Engineer: A loop phenylalanine sits beside the strands of this site on a DUF3168 domain-containing protein from Hyphomicrobiales.

The target is: MALKLVVDAVEARLAAYWNGRTDIYGLNEPLEGDPPKDAQGKPKPFLQVTFPVANSRQLTIGAPGDNWWREEGAIRIEINMRRASGTAEGLTWADELAALFRGKEFGGVQTFAPSSPVQDPNNDAGNYYVLSFAIPYQADIRG

The starting 73-residue minibinder is: DAEFNRLFLRALRAIFRGSRYRRDRGGREFRDAIRELERLEREAERAVRRDPNSVDLRILLGLIRGALRELRQ

Co-folded model of the target and the binder:
């Protein structure tokens, strides 16, 4: 599981950029139960953020509690579009979100090149077209 | 999913190593990172063939391929 510093920084950056365009679910506010619906009961688009891989290692050999540690991992962005909306908007959102995280430094997190989006084959639950991609990251902490 | 986590961590380390030494493309560190990514690409391709519905493995393979494309520029 990723460090809280990383989760907070990533989810804050995403939320600030997205500015309420859709619901965003992450570790701080997870999706629990059924996907969101609008006032007419139709599926709403949403984003999900996960951290499928995270590991920390010691960088320095100093006094106990006085070392630099590096967390290395990946941010996974899941774009959930209504199936009826088609794929063009989802690909545009993937490009935007990849650009938001491509080679950036924010909140103590350094990000690298995002993968190209892939379609989730399980997104055929009837309601969503789902694209996912990942972004490598590093974060250094003292401890 | 221990195999996935180990492959992903190896891929991340190779990506970070290649990125760190990107400006020294003739150097050993950069070349070793590229070779490791090439090995990992083959391992990930095999893993995807064994479980073609795994979104995680397909993302991993795409990440490795994207990194190779970018680092080889």
């Amino acid at each position: 599981m990723a460090l809280k510093l990383v989760v907070d920084a990533v989810e804050a950056r995403l939320a600030a950029y997205w500015n309420g365009r859709t619901d965003i679910y992450g570790l701080n506010e997870p999706l629990e139960g059924d996907p969101p619906k609008d006032a007419q009961g139709k599926p709403k688009p949403f984003l999900q953020v996960t951290f499928p891989v995270a590991n920390s290692r010691q960088l320095t050999i100093g006094a106990p509690g006085d070392n630099w540690w590096r967390e290395e991992g990946a941010i996974r962005i899941e774009i959930n579009m209504r199936r009826a909306s088609g794929t063009a908007e989802g690909l545009t959102w993937a490009d935007e979100l990849a650009a938001l995280f491509r080679g950036k430094e924010f909140g103590g997190v350094q990000t690298f090149a995002p993968s190209s989006p892939v379609q989730d084959p399980n997104n055929d639950a009837g309601n969503y077209y789902v694209l996912s991609f990942a972004i490598p990251y590093q974060a250094d902490i003292r401890g | 999913d221990a195999e996935f986590n180990r492959l992903f961590l190896r891929a991340l380390r190779a990506i970070f190593r290649g990125s760190r030494y990107r400006r020294d493309r003739g150097g050993r560190e950069f070349r070793d990172a590229i070779r490791e990514l090439e090995r990992l690409e083959r391992e990930a391709e095999r893993a995807v063939r064994r479980d073609p519905n795994s979104v995680d493995l397909r993302i991993l393979l795409g990440l490795i391929r994207g990194a190779l494309r970018e680092l080889r520029q």

Analyst: Nothing here is assayed; all structures and binding effects are predictions. Each design makes substitutions in the best binder so far, the reference.

Engineer: After L12S, F16I and D56N, does the binder attach better?

Analyst: No, about as before in the prediction, so the reference stays. In helix 1, Ser12 only grazes target Pro136, and Ile16 keeps just target Phe112 from a broad patch. In helix 3, Asn56 replaces a salt bridge to target Arg76 with a hydrogen bond. New contacts from binder Phe4 and Phe8 may compensate.

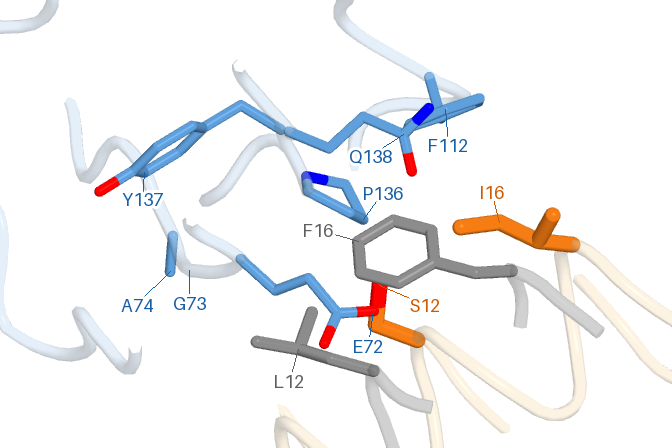
F16I and L12S near target Phe112 and Pro136, with old side chains gray, new ones orange and target residues blue. Only one of the repeated predictions is pictured each time, with dashes for its possible hydrogen bonds; the description keeps to bonds found in a majority of the models.

Engineer: Does L63Y improve binding, or is it a liability?

Analyst: It's a severe predicted liability, and is dropped. Leu63 in helix 3 rests against target Ser115 and Pro136. With tyrosine, the binder has no reliable placement, perhaps because the rigid ring cannot fit.

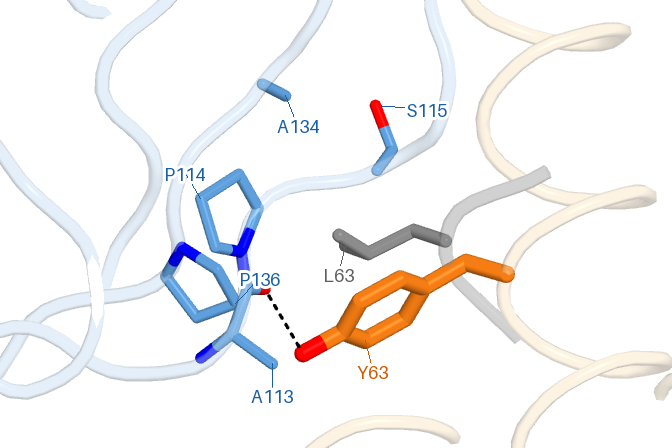
L63Y near target Ser115, Ala134 and Pro136.

Engineer: G62A would impair recognition of the target. True?

Analyst: Not true; predicted recognition improves, making this the reference. Gly62 in helix 3 brushes target Ser115, while alanine also reaches lightly to target Ser116 and Val118. Its methyl may fill a small gap and steady the helix.

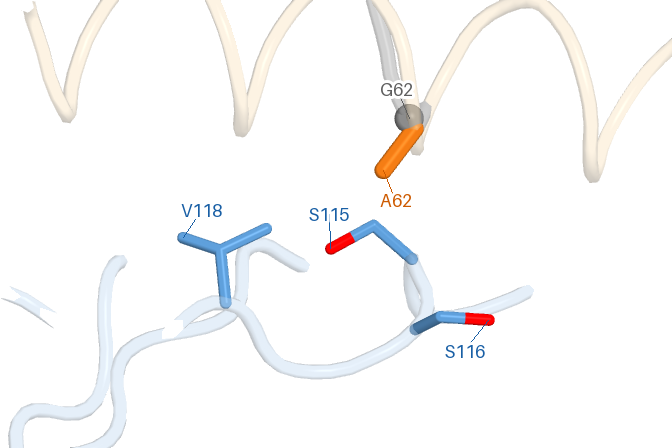
G62A beside target Ser115, Ser116 and Val118.

Engineer: How does binding shift, if at all, with R13M, I15M and R58L?

Analyst: Sharply downward in the prediction, so none is kept. Binder Leu58 lies against target Val118 but lacks arginine's hydrogen bond to the target Gln119 backbone. In helix 1, Met13 still skims target Glu72 and Met15 still meets target Pro136. Binder Arg20 also nears the like-charged target Arg57. The lost bond is a plausible cause, but isn't isolated.

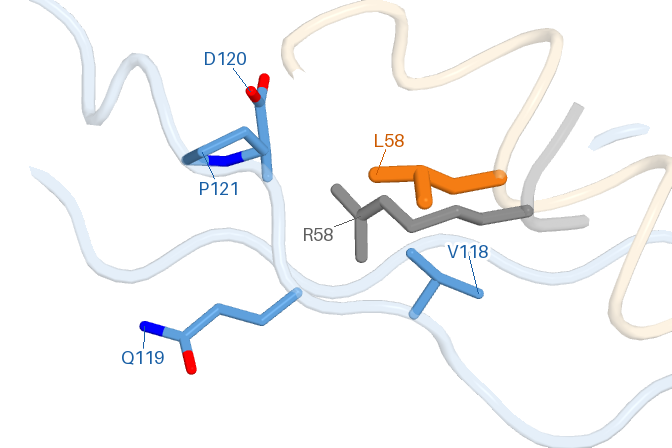
R58L near target Val118 and Gln119.

Engineer: Does L63M favour binding or disfavour it?

Analyst: Neither, it seems from the prediction, and the reference stands. Methionine keeps target Pro136 and loses target Ser115, while binder Phe4 gains target Val53. A flexible chain probably adapts where tyrosine cannot.

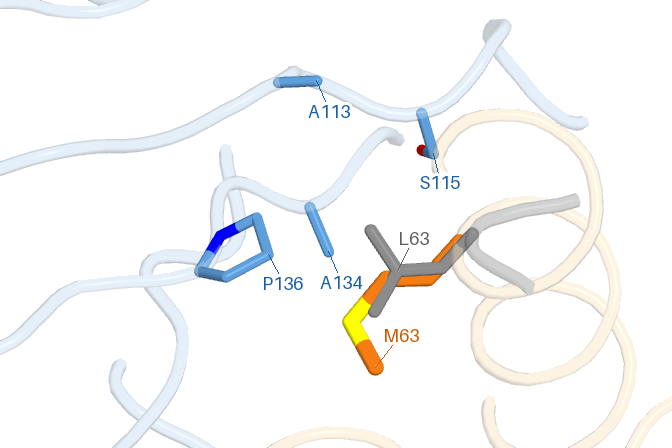
L63M near target Ser115 and Pro136.

Engineer: Does the binder attach better after R69K?

Analyst: No, predicted attachment is about the same, so arginine stays. Arg69 in helix 3 only grazes target Ser116, and lysine makes no lasting contact, so there seems little to lose.

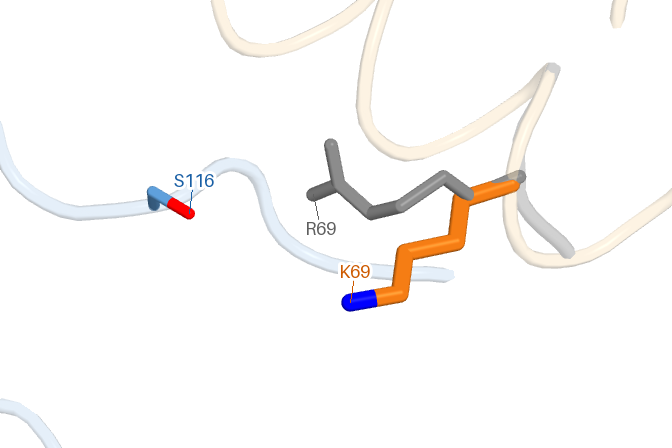
R69K near target Ser116.

Engineer: Do F8H, L9H and F16Y improve binding, or are they a liability?

Analyst: Together they're a major predicted liability, and are discarded. Binder His8 keeps target Val53 but loses target Ala74, while binder His9 retains leucine's partners. Binder Tyr16 hydrogen-bonds to the target backbone at Gly73 and Tyr137, but gives up Pro136 and Gln138 there. Burying these polar groups may cost more than the new bonds repay.

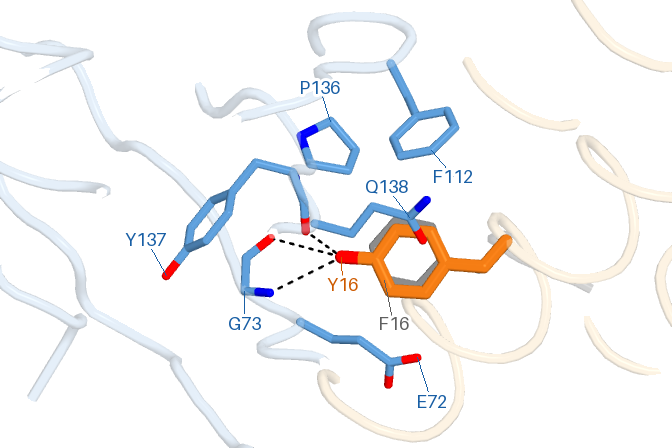
F16Y among target Gly73, Phe112 and Tyr137.

Engineer: L9R, S19A and I59V would impair recognition. True?

Analyst: Not true; modelled recognition stays steady, as does the reference. Binder Arg9 keeps target Asn55 but leaves target Val53, and binder Ala19 still meets target Phe112. Val59 in helix 3 trades target Arg76 for Phe133, apparently preserving a nonpolar fit against the strands.

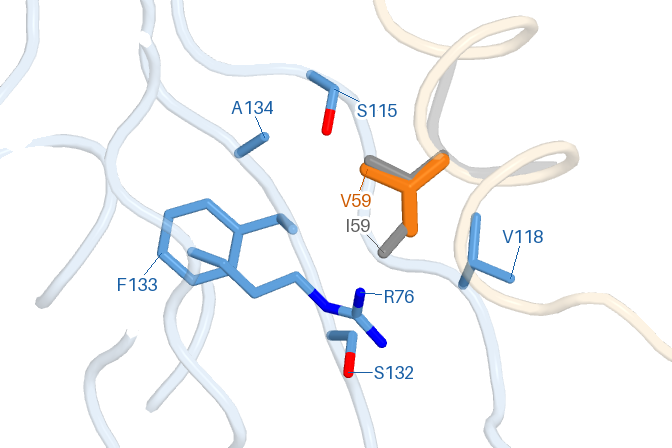
I59V near target Arg76, Val118 and Phe133.

Engineer: How does binding shift with R31Q, N53G and L63M?

Analyst: It doesn't shift appreciably in the prediction, so none carries forward. Position 31 in helix 2 has no stable target contact, and binder loop position 53 only brushes target Pro121, before and after. Binder Met63 again holds target Pro136.

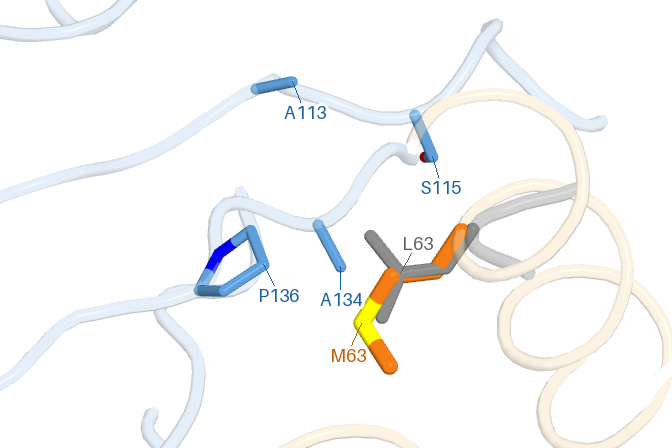
L63M beside target Ala134 and Pro136.

Engineer: Does L12V favour binding or disfavour it?

Analyst: It strongly disfavours predicted binding, so leucine stays. Both side chains sit against target Gly73 and Pro136, leaving the drop unexplained by contacts. Valine's branching near the backbone may strain helix 1. Size alone is a poor explanation, since the earlier design containing the smaller serine holds level.

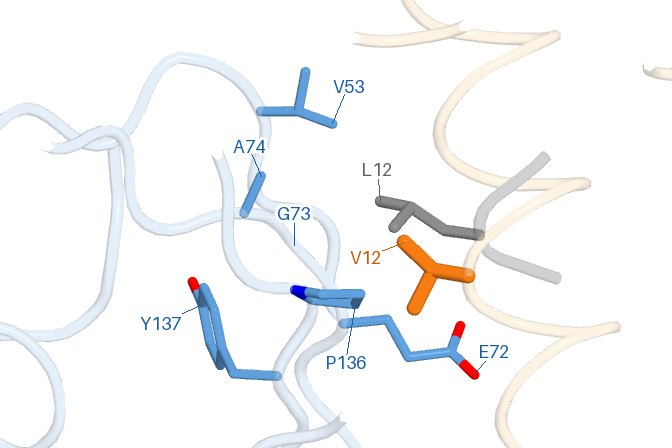
L12V near target Gly73 and Pro136.

Engineer: After G66A, does the binder attach better?

Analyst: Yes, it's predicted to attach better, and becomes the reference, with G62A retained. Gly66 in helix 3 has no persistent contact, whereas alanine lightly meets target Pro114 and Ser115. Again, a methyl may stiffen the helix while fitting against this loop.

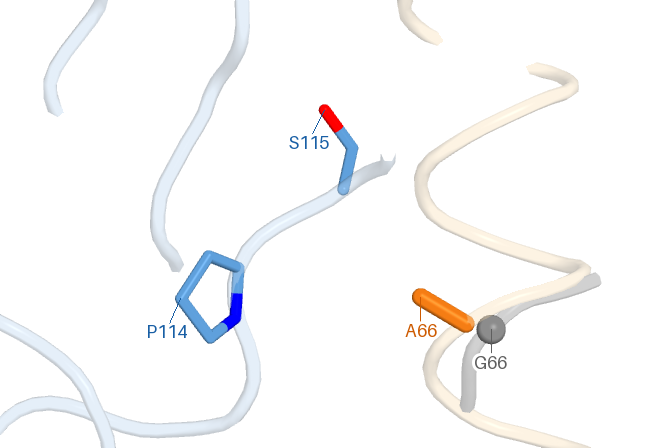
G66A beside target Pro114 and Ser115.

Engineer: Does F16P improve binding, or is it a liability?

Analyst: It's a large predicted liability, and is dropped. Binder Phe16 spans target Glu72, Phe112, Pro136, Tyr137 and Gln138; proline holds none of them. Binder Leu12 and Ile15 also lose their packing, suggesting that proline, lacking a backbone hydrogen-bond donor, distorts helix 1.

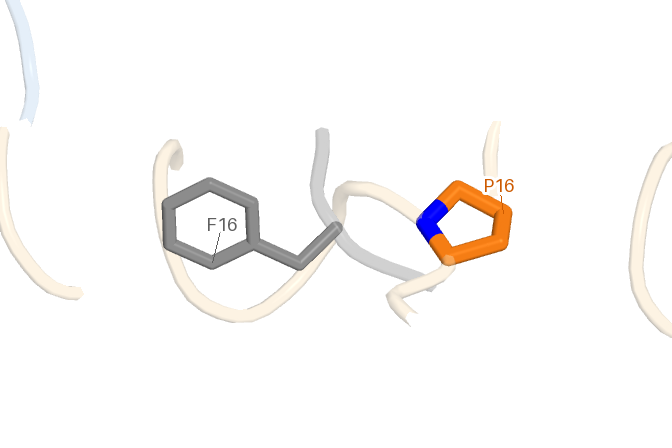
F16P, with the old binder laid onto the new pose and no target residue close enough to draw.

Engineer: L9F, F16N and R58W would impair recognition. True?

Analyst: True, predicted recognition is badly impaired, so the reference stands. Binder Phe9 adds target Ala54 and Asn55. Binder Asn16 hydrogen-bonds to target Glu72 and Gln138 but surrenders most of the ring's packing. Binder Trp58 keeps target Val118 without bonding to the target Gln119 backbone. Either loss could contribute.

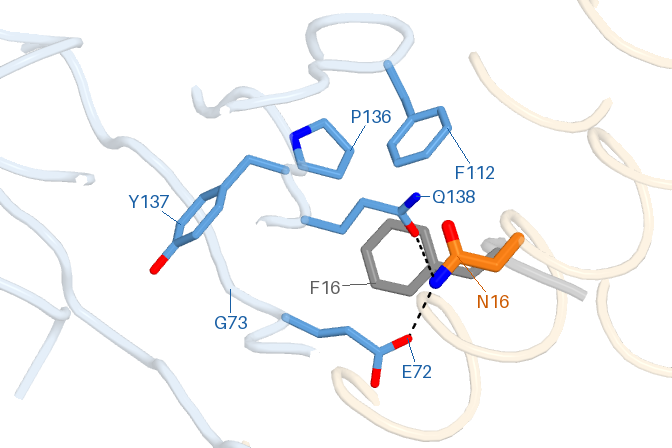
F16N among target Glu72, Phe112 and Gln138.

Engineer: How does binding shift with L9Q, R25K and E70D?

Analyst: Computed binding hardly shifts, and none is kept. Binder Gln9 only skims target Val53, where leucine sits closely. Binder loop position 25 remains without a firm partner, and Asp70 in helix 3 keeps glutamate's charge and its contact with target Ala113.

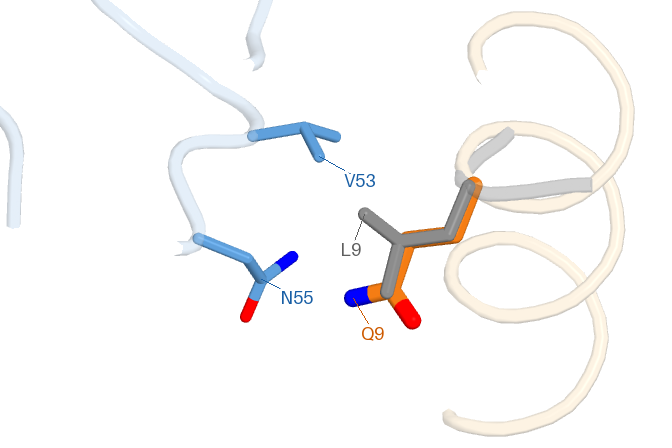
L9Q near target Val53 and Asn55.

Engineer: Does F16I alone favour binding or disfavour it?

Analyst: Neither, the prediction suggests, so phenylalanine stays. Isoleucine retains target Glu72, Phe112 and Gln138, so its nonpolar bulk may suffice. Binder Arg13 also gains a salt bridge to target Glu72, though it approaches the positive target Arg57.

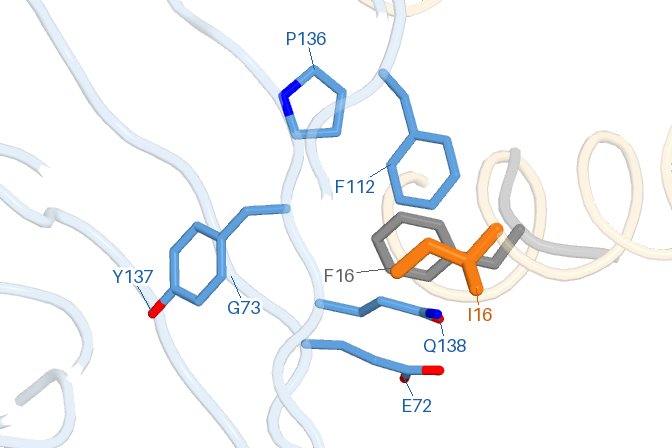
F16I among target Glu72, Phe112 and Gln138.

Engineer: After R20E, I59V and A67S, does the binder attach better?

Analyst: Yes, predicted attachment is better, and all three join the reference. Binder Val59 leaves target Arg76, keeps target Val118 and Ser132, and adds target Phe133 and Ala134. Binder positions 20 and 67 make no lasting contact before or after, while binder Arg13 pairs with target Glu72. Binder Glu20 may ease repulsion from target Arg57, but no substitution earns sole credit, and I59V also appears in a neutral design.

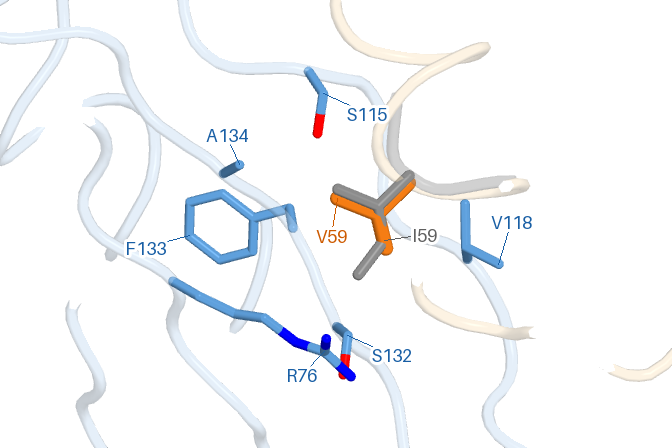
I59V beside target Val118, Phe133 and Ala134.

Engineer: Do D1S, S19A and F30Y improve binding, or are they a liability?

Analyst: Neither; they're predicted to be neutral, and the reference holds. The binder's first residue and position 30 in helix 2 have no regular target partner either way. Binder Ala19 meets target Phe112 as serine does, so the hydroxyl seems dispensable.

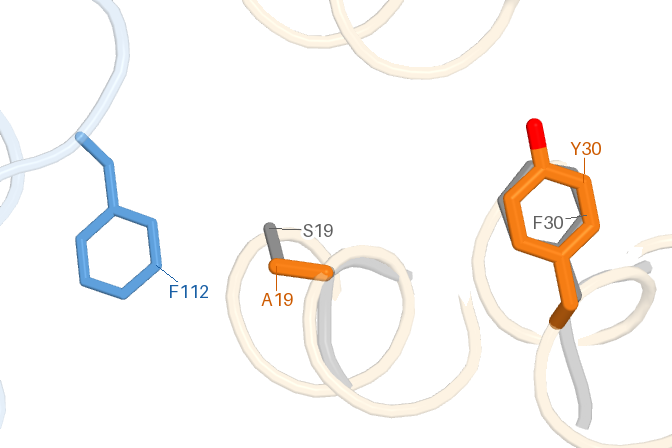
S19A and F30Y, with target Phe112.

Engineer: F8A would impair recognition. True?

Analyst: Not true; expected recognition stays steady, and the reference is unchanged. Alanine keeps target Val53 but loses the ring's contacts with target Pro52 and Ala74. Binder Phe4 picks up target Pro52 and binder Val55 reaches target Arg76, possibly compensating.

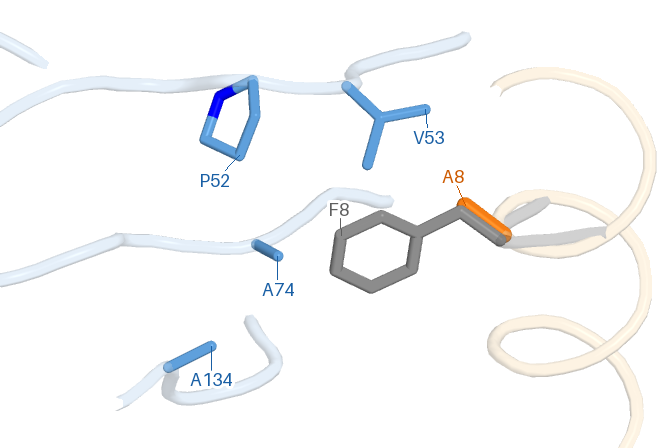
F8A near target Pro52, Val53 and Ala74.

Engineer: Which design is best overall?

Analyst: The one carrying R20E, I59V, G62A, G66A and A67S. Its predicted binding is far better than the start's, with a confidently modelled interface.

Its sequence is: DAEFNRLFLRALRAIFRGSEYRRDRGGREFRDAIRELERLEREAERAVRRDPNSVDLRVLLALIRASLRELRQ

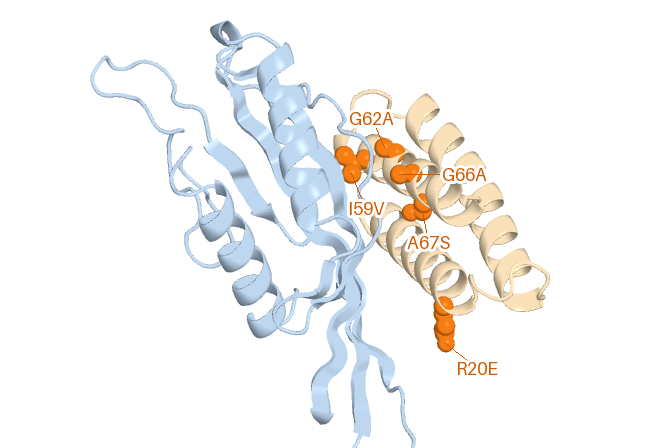
The final complex, with the target pale blue, the binder pale orange and side chains that differ from the start as orange spheres.

Engineer: What does this target want from a binder?

Analyst: The predictions favour a largely nonpolar face across helices 1 and 3. In helix 1, that means leucine at 12 against target Gly73 and Pro136, and phenylalanine or isoleucine at 16 against target Phe112. In helix 3, it means valine or isoleucine at 59 on the strands, leucine or methionine at 63, and alanine over glycine at 62 and 66, beside the loop around target Ser115.

They also appear to favour binder Arg58 bonding to the target Gln119 backbone, although its replacements come only in combinations. Binder Asp56 and Arg13 supply salt bridges to target Arg76 and Glu72, respectively, while binder positions 8, 9 and 19 tolerate some variety.

The predictions argue against valine at 12, proline at 16 and tyrosine at 63, and against histidines at 8 and 9 together with tyrosine at 16. New hydrogen bonds from position 16 rescue neither design that makes them.